The surface that this antibody Fv covers on its target, a response regulator from Eubacteriales, is mostly helical, with nonpolar side chains set among charged and polar ones. All structures and binding effects described here come from computer prediction, not from experiment.

The target sequence: MNILVIDNDPAELERLTACLQEKGADVKVTAFTDPLLAVKYGYNNPVDVVYAKTDMRGLGGEDVARLLRNIHPDIRIELQDT

The starting binder: VH: EVQLVESGGGLVQPGGSLRLSCAASEFTFSSYHMSWVRQAPGKGLEWVSVITNLGVTYYADSVKGRFTISRDNSKNTLYLQMNSLRAEDTGVYYCARDDELYLGYWGQGTLVTVSS VL: DIQMTQSPSSLSASVGDRVTITCQASQDIGKIFNWYQQKPGKAPKLLIFDGSTLQTGVPSRFSASGSGTDFTFTISSLQPEDIATYYCHQGFSRPTTFGQGTRLEIK

Predicted starting complex, target first:
């Protein structure tokens, strides 16, 4: 399962990444502080689930979700408010 | 280098049909979204349609219901079926590789003229 | 739909001049903003993507800046081969849209 995690705050990104990696050995977590780089990653790579902060600099989590669904129509989106 | 070559343009009467083709090479065609963009004589660029790498389609409102975008990944070919053509559809039609955020590579275009 | 308003619509300059073209988006689009060059009788060519990143092979005299709604494209020293129409473009939302173009001529 390929998981993409996006949060401008590196400390919160690291905490969520560690949490998600503990879900199982078949989980691959890829993390970005820059939402634009995350969208570009998703264009070229498999992504099953996205965890994205709703409010981010440059590109908010809802816009990330919309752009990634253009690439991965069945992608699961988990917006984070904190 | 990415190569895109359009064909199938020509002169057609209003209400007529044309099918455009775009032959792609020098990249993994099946991995990319593909778009059509048109340009009326002396005018700017207008996005027409996209087909995703998974076959999902989107259209500009001006062509919706009249144009159909499709692809054949086994032939590395993009198509645009244009039905019920109008004079305002006249222009050069470009095939472009769509990197979602920008249109990275363009063909040289094929001219479509819709005139009585 | 996101409207892209480009200025000026045409411009004449001498070789060696600094040329500036501006574009304004009708809403905040971050850096999902691109510039294309179209030489007479030719297809458009991507010059700059993601607001400021030069495409491979594009000379360093071309640059761009901006984020949000206001964007600037610059040619630091105009060359004869830069005669073209320049288009700004947003990839933020479908339908993707272009500015109306700036026709650049050499005096």
């Amino acid at each position: 399962m390929n998981i993409l995690v996006i949060d401008n705050d590196p400390a919160e990104l690291e905490r969520l990444t560690a949490c998600l990696q503990e879900k199982g050995a078949d989980v691959k977590v890829t993390a970005f502080t820059d939402p634009l780089l995350a969208v570009k990653y998703g264009y070229n790579n498999p992504v099953d689930v996205v965890y994205a902060k709703t409010d981010m600099r440059g590109l908010g989590g809802e816009d990330v979700a919309r752009l990634l669904r253009n690439i991965h129509p069945d992608i699961r989106i988990e917006l984070q408010d904190t | 280098e990415v190569q895109l070559v359009e064909s199938g343009g020509g002169l057609v009467q209003p209400g007529g049909s044309l099918r455009l083709s775009c032959a792609a090479s020098e990249f993994t065609f099946s991995s990319y979204h593909m778009s059509w963009v048109r340009q009326a004589p002396g005018k700017g660029l207008e996005w027409v349609s996209v087909i995703t790498n998974l076959g999902v389609t989107y259209y500009a409102d001006s062509v919706k219901g009249r144009f159909t975008i499709s692809r054949d990944n086994s032939k590395n070919t993009l198509y645009l079926q244009m039905n019920s053509l109008r004079a305002e559809d006249t222009g050069v039609y470009y095939c472009a590789r769509d990197d979602e955020l920008y249109l990275g590579y363009w063909g040289q275009g094929t001219l479509v003229t819709v005139s009585s | 739909d996101i409207q892209m308003t480009q200025s000026p619509s045409s411009l004449s300059a001498s070789v060696g001049d600094r040329v500036t073209i501006t574009c304004q988006a009708s809403q905040d689009i971050g850096k999902i903003f691109n510039w294309y060059q179209q030489k007479p009788g030719k297809a458009p060519k991507l010059l700059i993507f993601d607001g400021s990143t030069l495409q491979t092979g594009v000379p360093s005299r071309f640059s761009a800046s901006g984020s949000g709604t206001d964007f600037t494209f610059t040619i630091s020293s105009l060359q004869p081969e830069d005669i073209a129409t320049y288009y700004c473009h947003q990839g933020f939302s479908r339908p993707t849209t272009f500015g109306q173009g700036t026709r650049l001529e050499i005096k």

Numbering runs sequentially along each chain, not by an antibody scheme. Binder residues are marked heavy or light, and unmarked residues belong to the target. At the outset, the heavy chain gathers around Y43 and reaches P73, while the light chain meets L36, K40, L59, D63, R66 and N70. Each step modifies the parent sequence, meaning the best design so far.

The first step changes D to E at heavy position 98, where the aspartate has a backbone hydrogen bond with Y43. Should the binder carry this substitution, its predicted affinity will rise, and the variant becomes the parent sequence. The glutamate only grazes Y43, but heavy E100 gains a salt bridge to K40 and a hydrogen bond to N44. Heavy Y32, heavy L101 and light R94 give up some contact, so the benefit probably comes from a resettling of the loop.

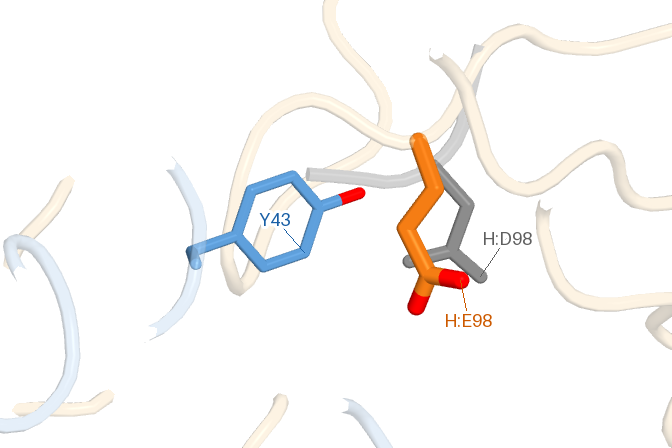
D to E at heavy position 98 beside Y43, with the old side chain gray, the new one orange and the target blue. In every panel, a dashed line is a polar contact in that particular model; a bond that most other predictions lack is treated as absent in the text.

The next step combines L to F at heavy position 101, K to R at light 31 and S to D at light 93. The leucine skims L36, V39 and L67, the lysine L36, and the serine R66. If the binder undergoes these substitutions, the complex is predicted to form about as readily, so the parent sequence stays. Heavy F101 lies against L36, V39, Y43 and L67, while light R31 and light D93 form salt bridges with D34 and R66. The cost of stripping water from these charges may offset the added contacts.

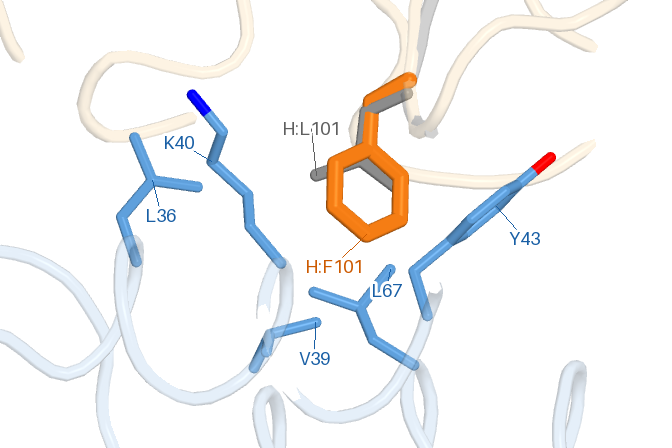
L to F at heavy position 101, with L36, V39, K40, Y43 and L67.

Light R94 rests against N70. With R to N at position 94, the binder likely ranks far below the parent sequence. The asparagine hardly reaches N70, which suggests that a short polar side chain cannot replace the nonpolar stem of arginine.

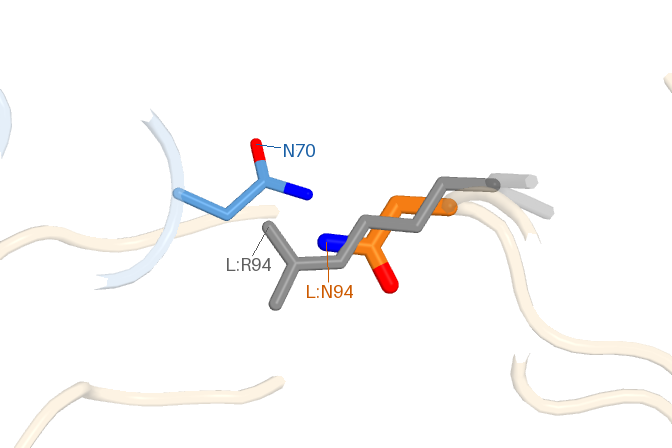
R to N at light position 94, beside N70.

Now come L to D at heavy position 54, Y to P at heavy 58 and F to Q at light 92. The first two residues brush I71 and N70 respectively, while the phenylalanine covers L59 and D63 and has a backbone hydrogen bond with R66. With these substitutions, the binder is expected to grip far worse. No reliable binding arrangement emerges. Losing the ring at light 92 is one possible cause, and a backbone constrained by proline is another.

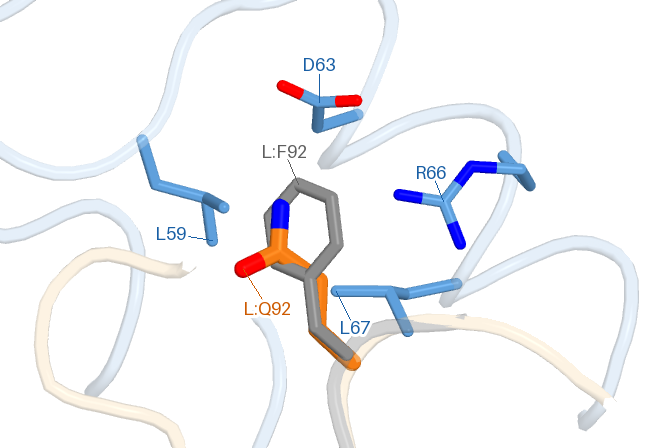
F to Q at light position 92, overlaid on the parent's pose, with L59, D63, R66 and L67.

Light I32 sits against L36 and L59. Should the binder carry I to L at position 32, its computed affinity will fall sharply. Leucine touches the same two residues, so the contacts do not explain the loss, although the position of the side chain's branch may matter.

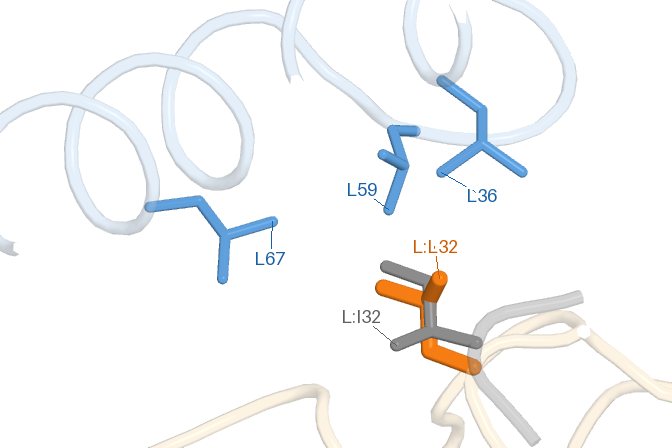
I to L at light position 32, with L36, L59 and L67.

Heavy E100 lies along K40 and Y43, pairing with the lysine's charge and hydrogen bonding to N44. If the binder undergoes E to L at position 100, the complex is predicted to form far less readily. Its geometry becomes uncertain. Leucine may bring branched bulk into a partly polar site without offering any polar interaction in return.

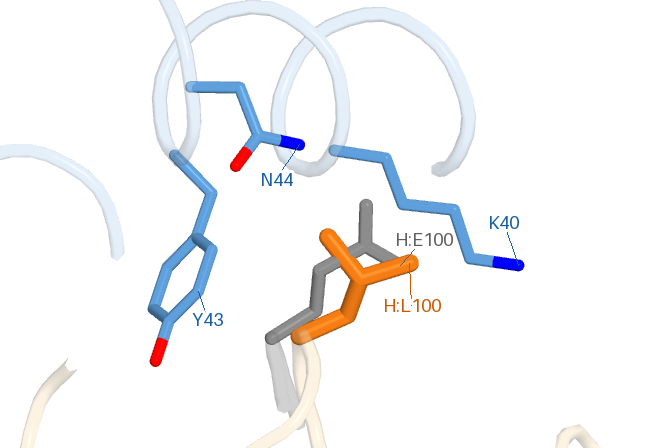
E to L at heavy position 100, with K40, Y43 and N44.

Another step joins L to I at heavy position 101 with G to I at light 30 and G to T at light 91. The leucine skims L36, V39 and L67, and the glycines lie just within reach of G58 and L67 respectively. This variant likely ranks far below the parent sequence. Heavy I101 meets Y43 and light I30 meets L59 and D63, while light T91 makes little contact. However, heavy E100 loses hold of Y43 and N44, and heavy H33 shifts its contacts, so the added bulk may displace the loops.

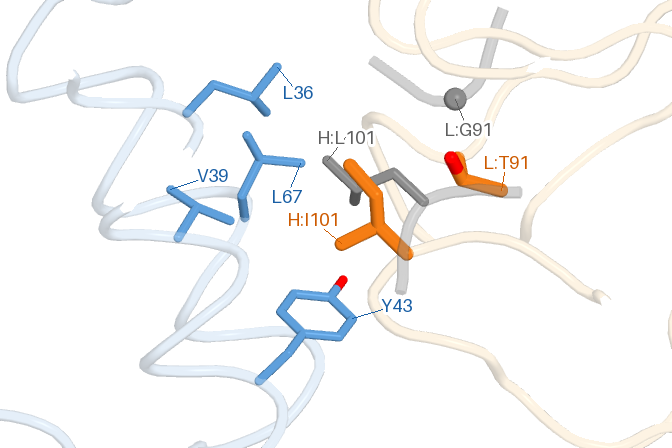
L to I at heavy position 101 and G to T at light 91, with L36, V39, Y43 and L67.

Consider H to Y at heavy position 33, Y to N at heavy 58 and F to R at light 92. The histidine lies against Y43, the tyrosine brushes N70, and the phenylalanine meets L59, D63 and R66. So altered, the binder is expected to grip far worse, and it cannot be placed confidently on the target. Three rings are exchanged at once, leaving their separate effects unknown.

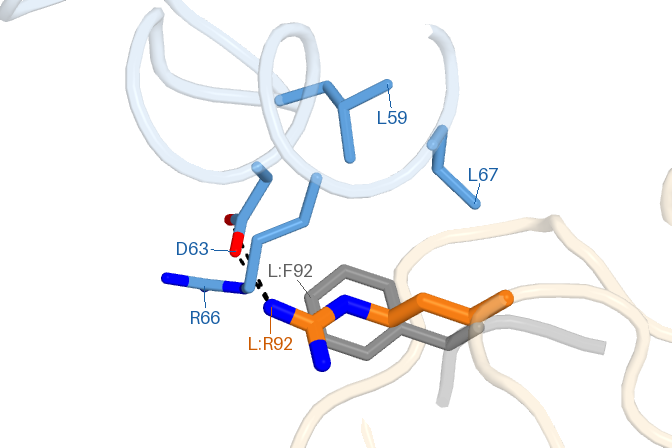
F to R at light position 92, with L59, D63, R66 and L67.

The following step pairs E to A at heavy position 100 with R to I at light 94. The glutamate engages K40, Y43 and N44, and the arginine rests on N70. Should the binder carry both, its predicted affinity will rise, making this the new parent sequence. Heavy A100 nestles against K40 and Y43, with a backbone hydrogen bond to K40, and light I94 keeps the contact with N70. Heavy H33 gains I71, and heavy Y58 now rests on N70 and hydrogen bonds to its backbone. Neither substitution can be credited alone, but the glutamate's salt bridge appears dispensable here. Alanine may allow a close approach that leucine obstructs.

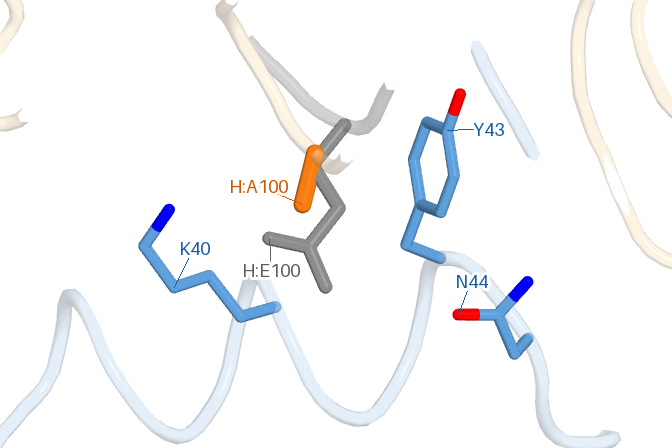
E to A at heavy position 100, with K40, Y43 and N44.

Next, the heavy chain takes S to A at position 31, E to D at 98 and L to I at 101. In the parent sequence, the serine has a backbone hydrogen bond with N44, the glutamate now leans on Y43, and the leucine skims L36, V39 and L67. The resulting complex is predicted to form far less readily and has no dependable geometry. Undoing the first step may contribute, as may an isoleucine whose branch crowds the loop backbone.

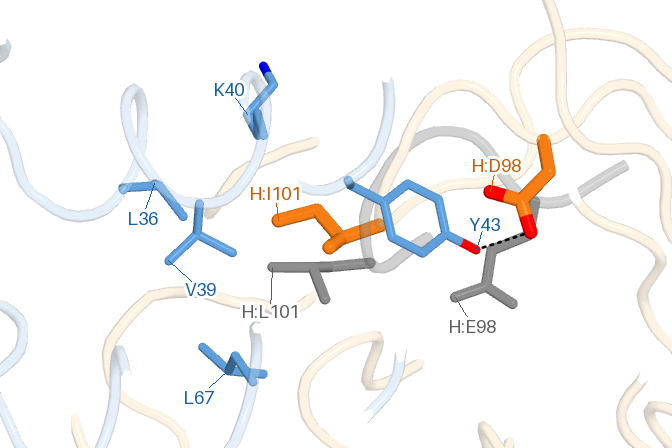
L to I at heavy position 101 and E to D at heavy 98, with L36, V39, K40, Y43 and L67.

Light F92 now lies across L59, D63 and R66, keeping its backbone hydrogen bond. With F to R at position 92 alone, the binder likely ranks far below the parent sequence. No convincing pose is found. Although D63 offers an opposite charge, arginine would also sit near R66, and it probably covers L59 less well than a flat, nonpolar ring.

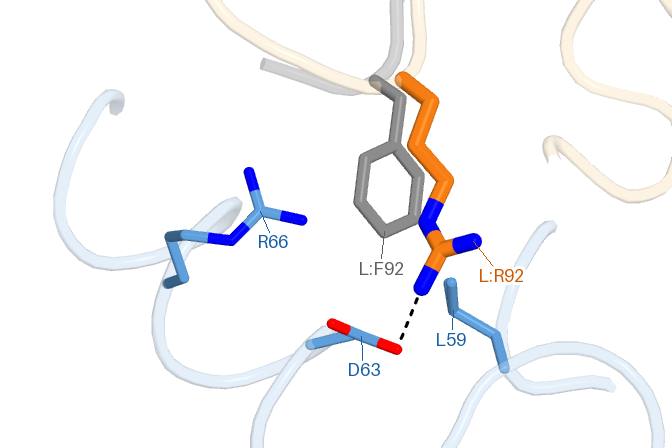
F to R at light position 92, with L59, D63 and R66.

Heavy L54 makes glancing contact with I71 and H72. With L to M at position 54, the binder is expected to grip about the same, and the parent sequence is kept. Methionine only brushes I71, so this position seems peripheral enough to accept either nonpolar side chain.

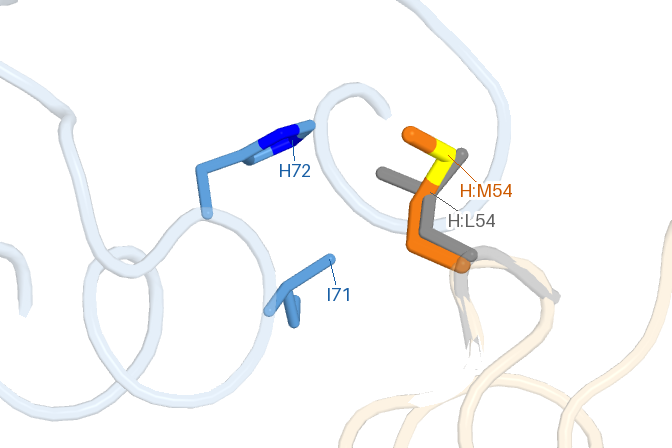
L to M at heavy position 54, with I71 and H72.

A further step makes Y to L at heavy position 58, G to M at light 91 and F to T at light 92. The tyrosine holds N70, the glycine grazes L67, and the phenylalanine spans L59, D63 and R66. Should the binder carry all three, its computed affinity will fall steeply. Heavy L58 lacks the hydroxyl for bonding to N70, light M91 adds little contact, and light T92 meets L67 instead. Light K31 gains G58, but this probably cannot repay the loss of two aromatic contacts.

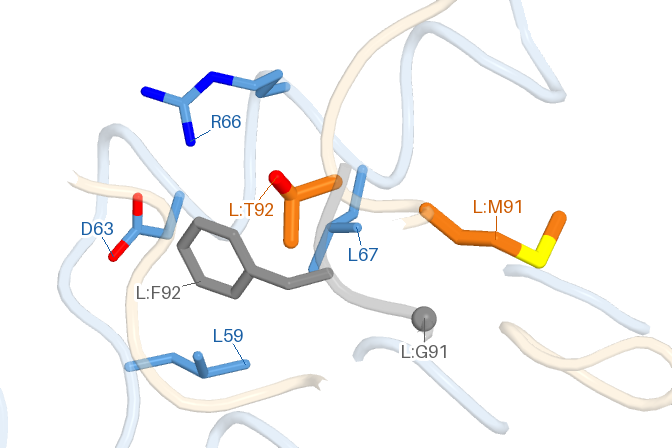
F to T at light position 92 and G to M at light 91, with L59, D63, R66 and L67.

Now V to W at heavy position 56 accompanies G to V at light 91 and F to K at light 92. The valine touches P73, the glycine grazes L67, and the phenylalanine spans L59, D63 and R66. If the binder undergoes these substitutions, the complex is predicted to form far less readily. Its arrangement is unresolved. Lysine plausibly shares arginine's difficulty at light 92, though either bulkier residue could also interfere.

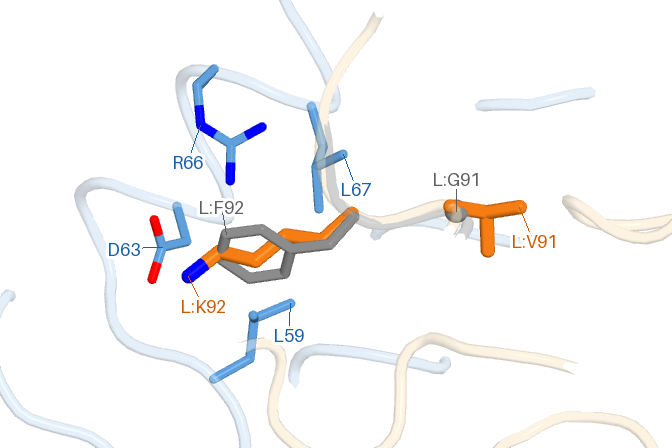
F to K at light position 92 and G to V at light 91, overlaid on the parent's pose, with L59, D63, R66 and L67.

Heavy V56 rests against the ring of P73. With V to A at position 56, the binder likely ranks below the parent sequence. Alanine scarcely reaches P73 or N70, suggesting that valine's two methyl groups supply useful nonpolar contact.

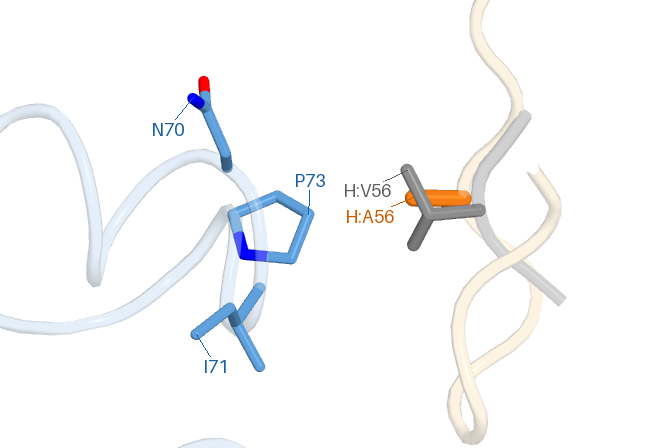
V to A at heavy position 56, with N70, I71 and P73.

Another combination is A to M at heavy position 100, D to G at light 50 and S to G at light 93. The alanine sits against K40 and Y43, the aspartate touches L36 and forms a salt bridge with K40, and the serine skims R66. With these substitutions, the binder is expected to grip far worse, and its position on the target is uncertain. Methionine may crowd K40 just as that lysine loses its charge partner, and the glycines may loosen the loops.

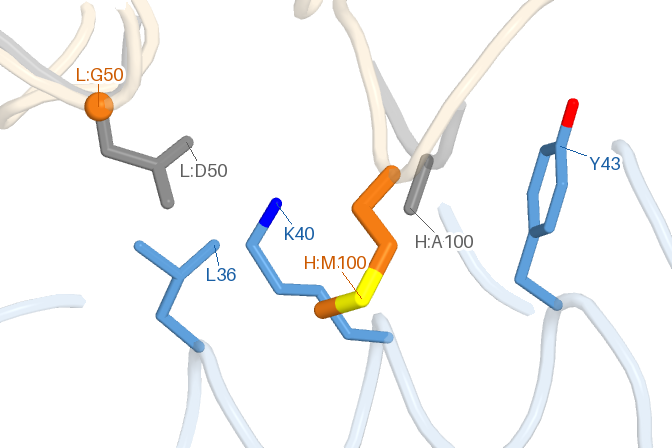
A to M at heavy position 100 and D to G at light 50, overlaid on the parent's pose, with L36, K40 and Y43.

Take N to Y at heavy position 53, I to V at light 29 and G to A at light 91. The asparagine brushes Y43, the isoleucine has no lasting target contact, and the glycine grazes L67. Should the binder carry these substitutions, its predicted affinity will rise, and all three are retained. Heavy Y53 settles against I71, while heavy E98 loses its contact with Y43. Light V29 remains away from the target, and light A91 still only grazes L67. The ring's new nonpolar contact is a plausible cause, but the light substitutions could help by shaping their loops.

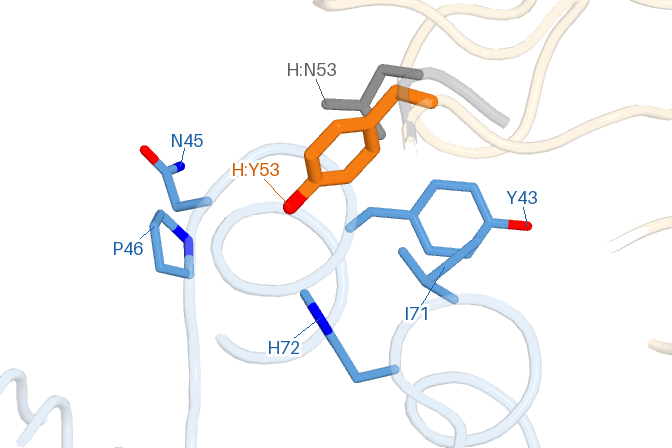
N to Y at heavy position 53, with Y43, N45, P46, I71 and H72.

This variant is the best overall, predicted to bind far better than the starting design and with a confidently modelled interface. It carries heavy Y53, E98 and A100, and light V29, A91 and I94.

The final sequence: VH: EVQLVESGGGLVQPGGSLRLSCAASEFTFSSYHMSWVRQAPGKGLEWVSVITYLGVTYYADSVKGRFTISRDNSKNTLYLQMNSLRAEDTGVYYCAREDALYLGYWGQGTLVTVSS VL: DIQMTQSPSSLSASVGDRVTITCQASQDVGKIFNWYQQKPGKAPKLLIFDGSTLQTGVPSRFSASGSGTDFTFTISSLQPEDIATYYCHQAFSIPTTFGQGTRLEIK

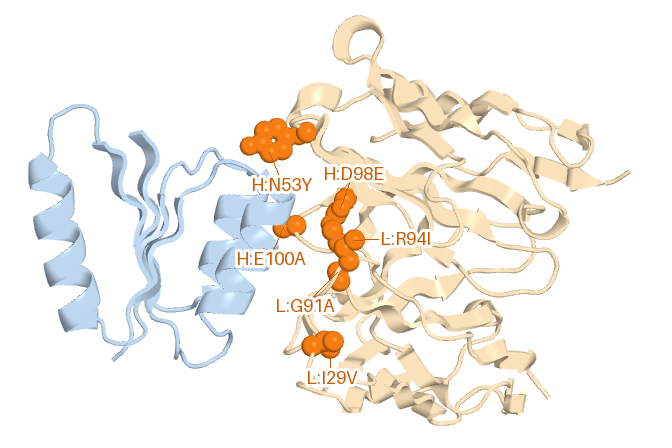
The whole final complex, with the target pale blue, the binder pale orange and the side chains that differ from the start as orange spheres.

On this target, the predictions favor closely fitted side chains over extra bulk or extra charge pairs. Around K40 and Y43, the preferred design has histidine at heavy 33, glutamate at heavy 98, a small alanine at heavy 100 and leucine at heavy 101, with light D50 supplying the salt bridge. The patch formed by N70, I71 and P73 suits tyrosines at heavy 53 and 58, valine at heavy 56 and nonpolar contact from light I94. The light chain does best with isoleucine at 32 against L36 and phenylalanine at 92 against D63 and R66.

The clearest things to avoid, each predicted to weaken binding on its own, are arginine at light 92, leucine at light 32 or heavy 100, asparagine at light 94 and alanine at heavy 56. Residues larger than alanine at light 91 and isoleucine at heavy 101 are also suspect, though that evidence comes only from combined substitutions.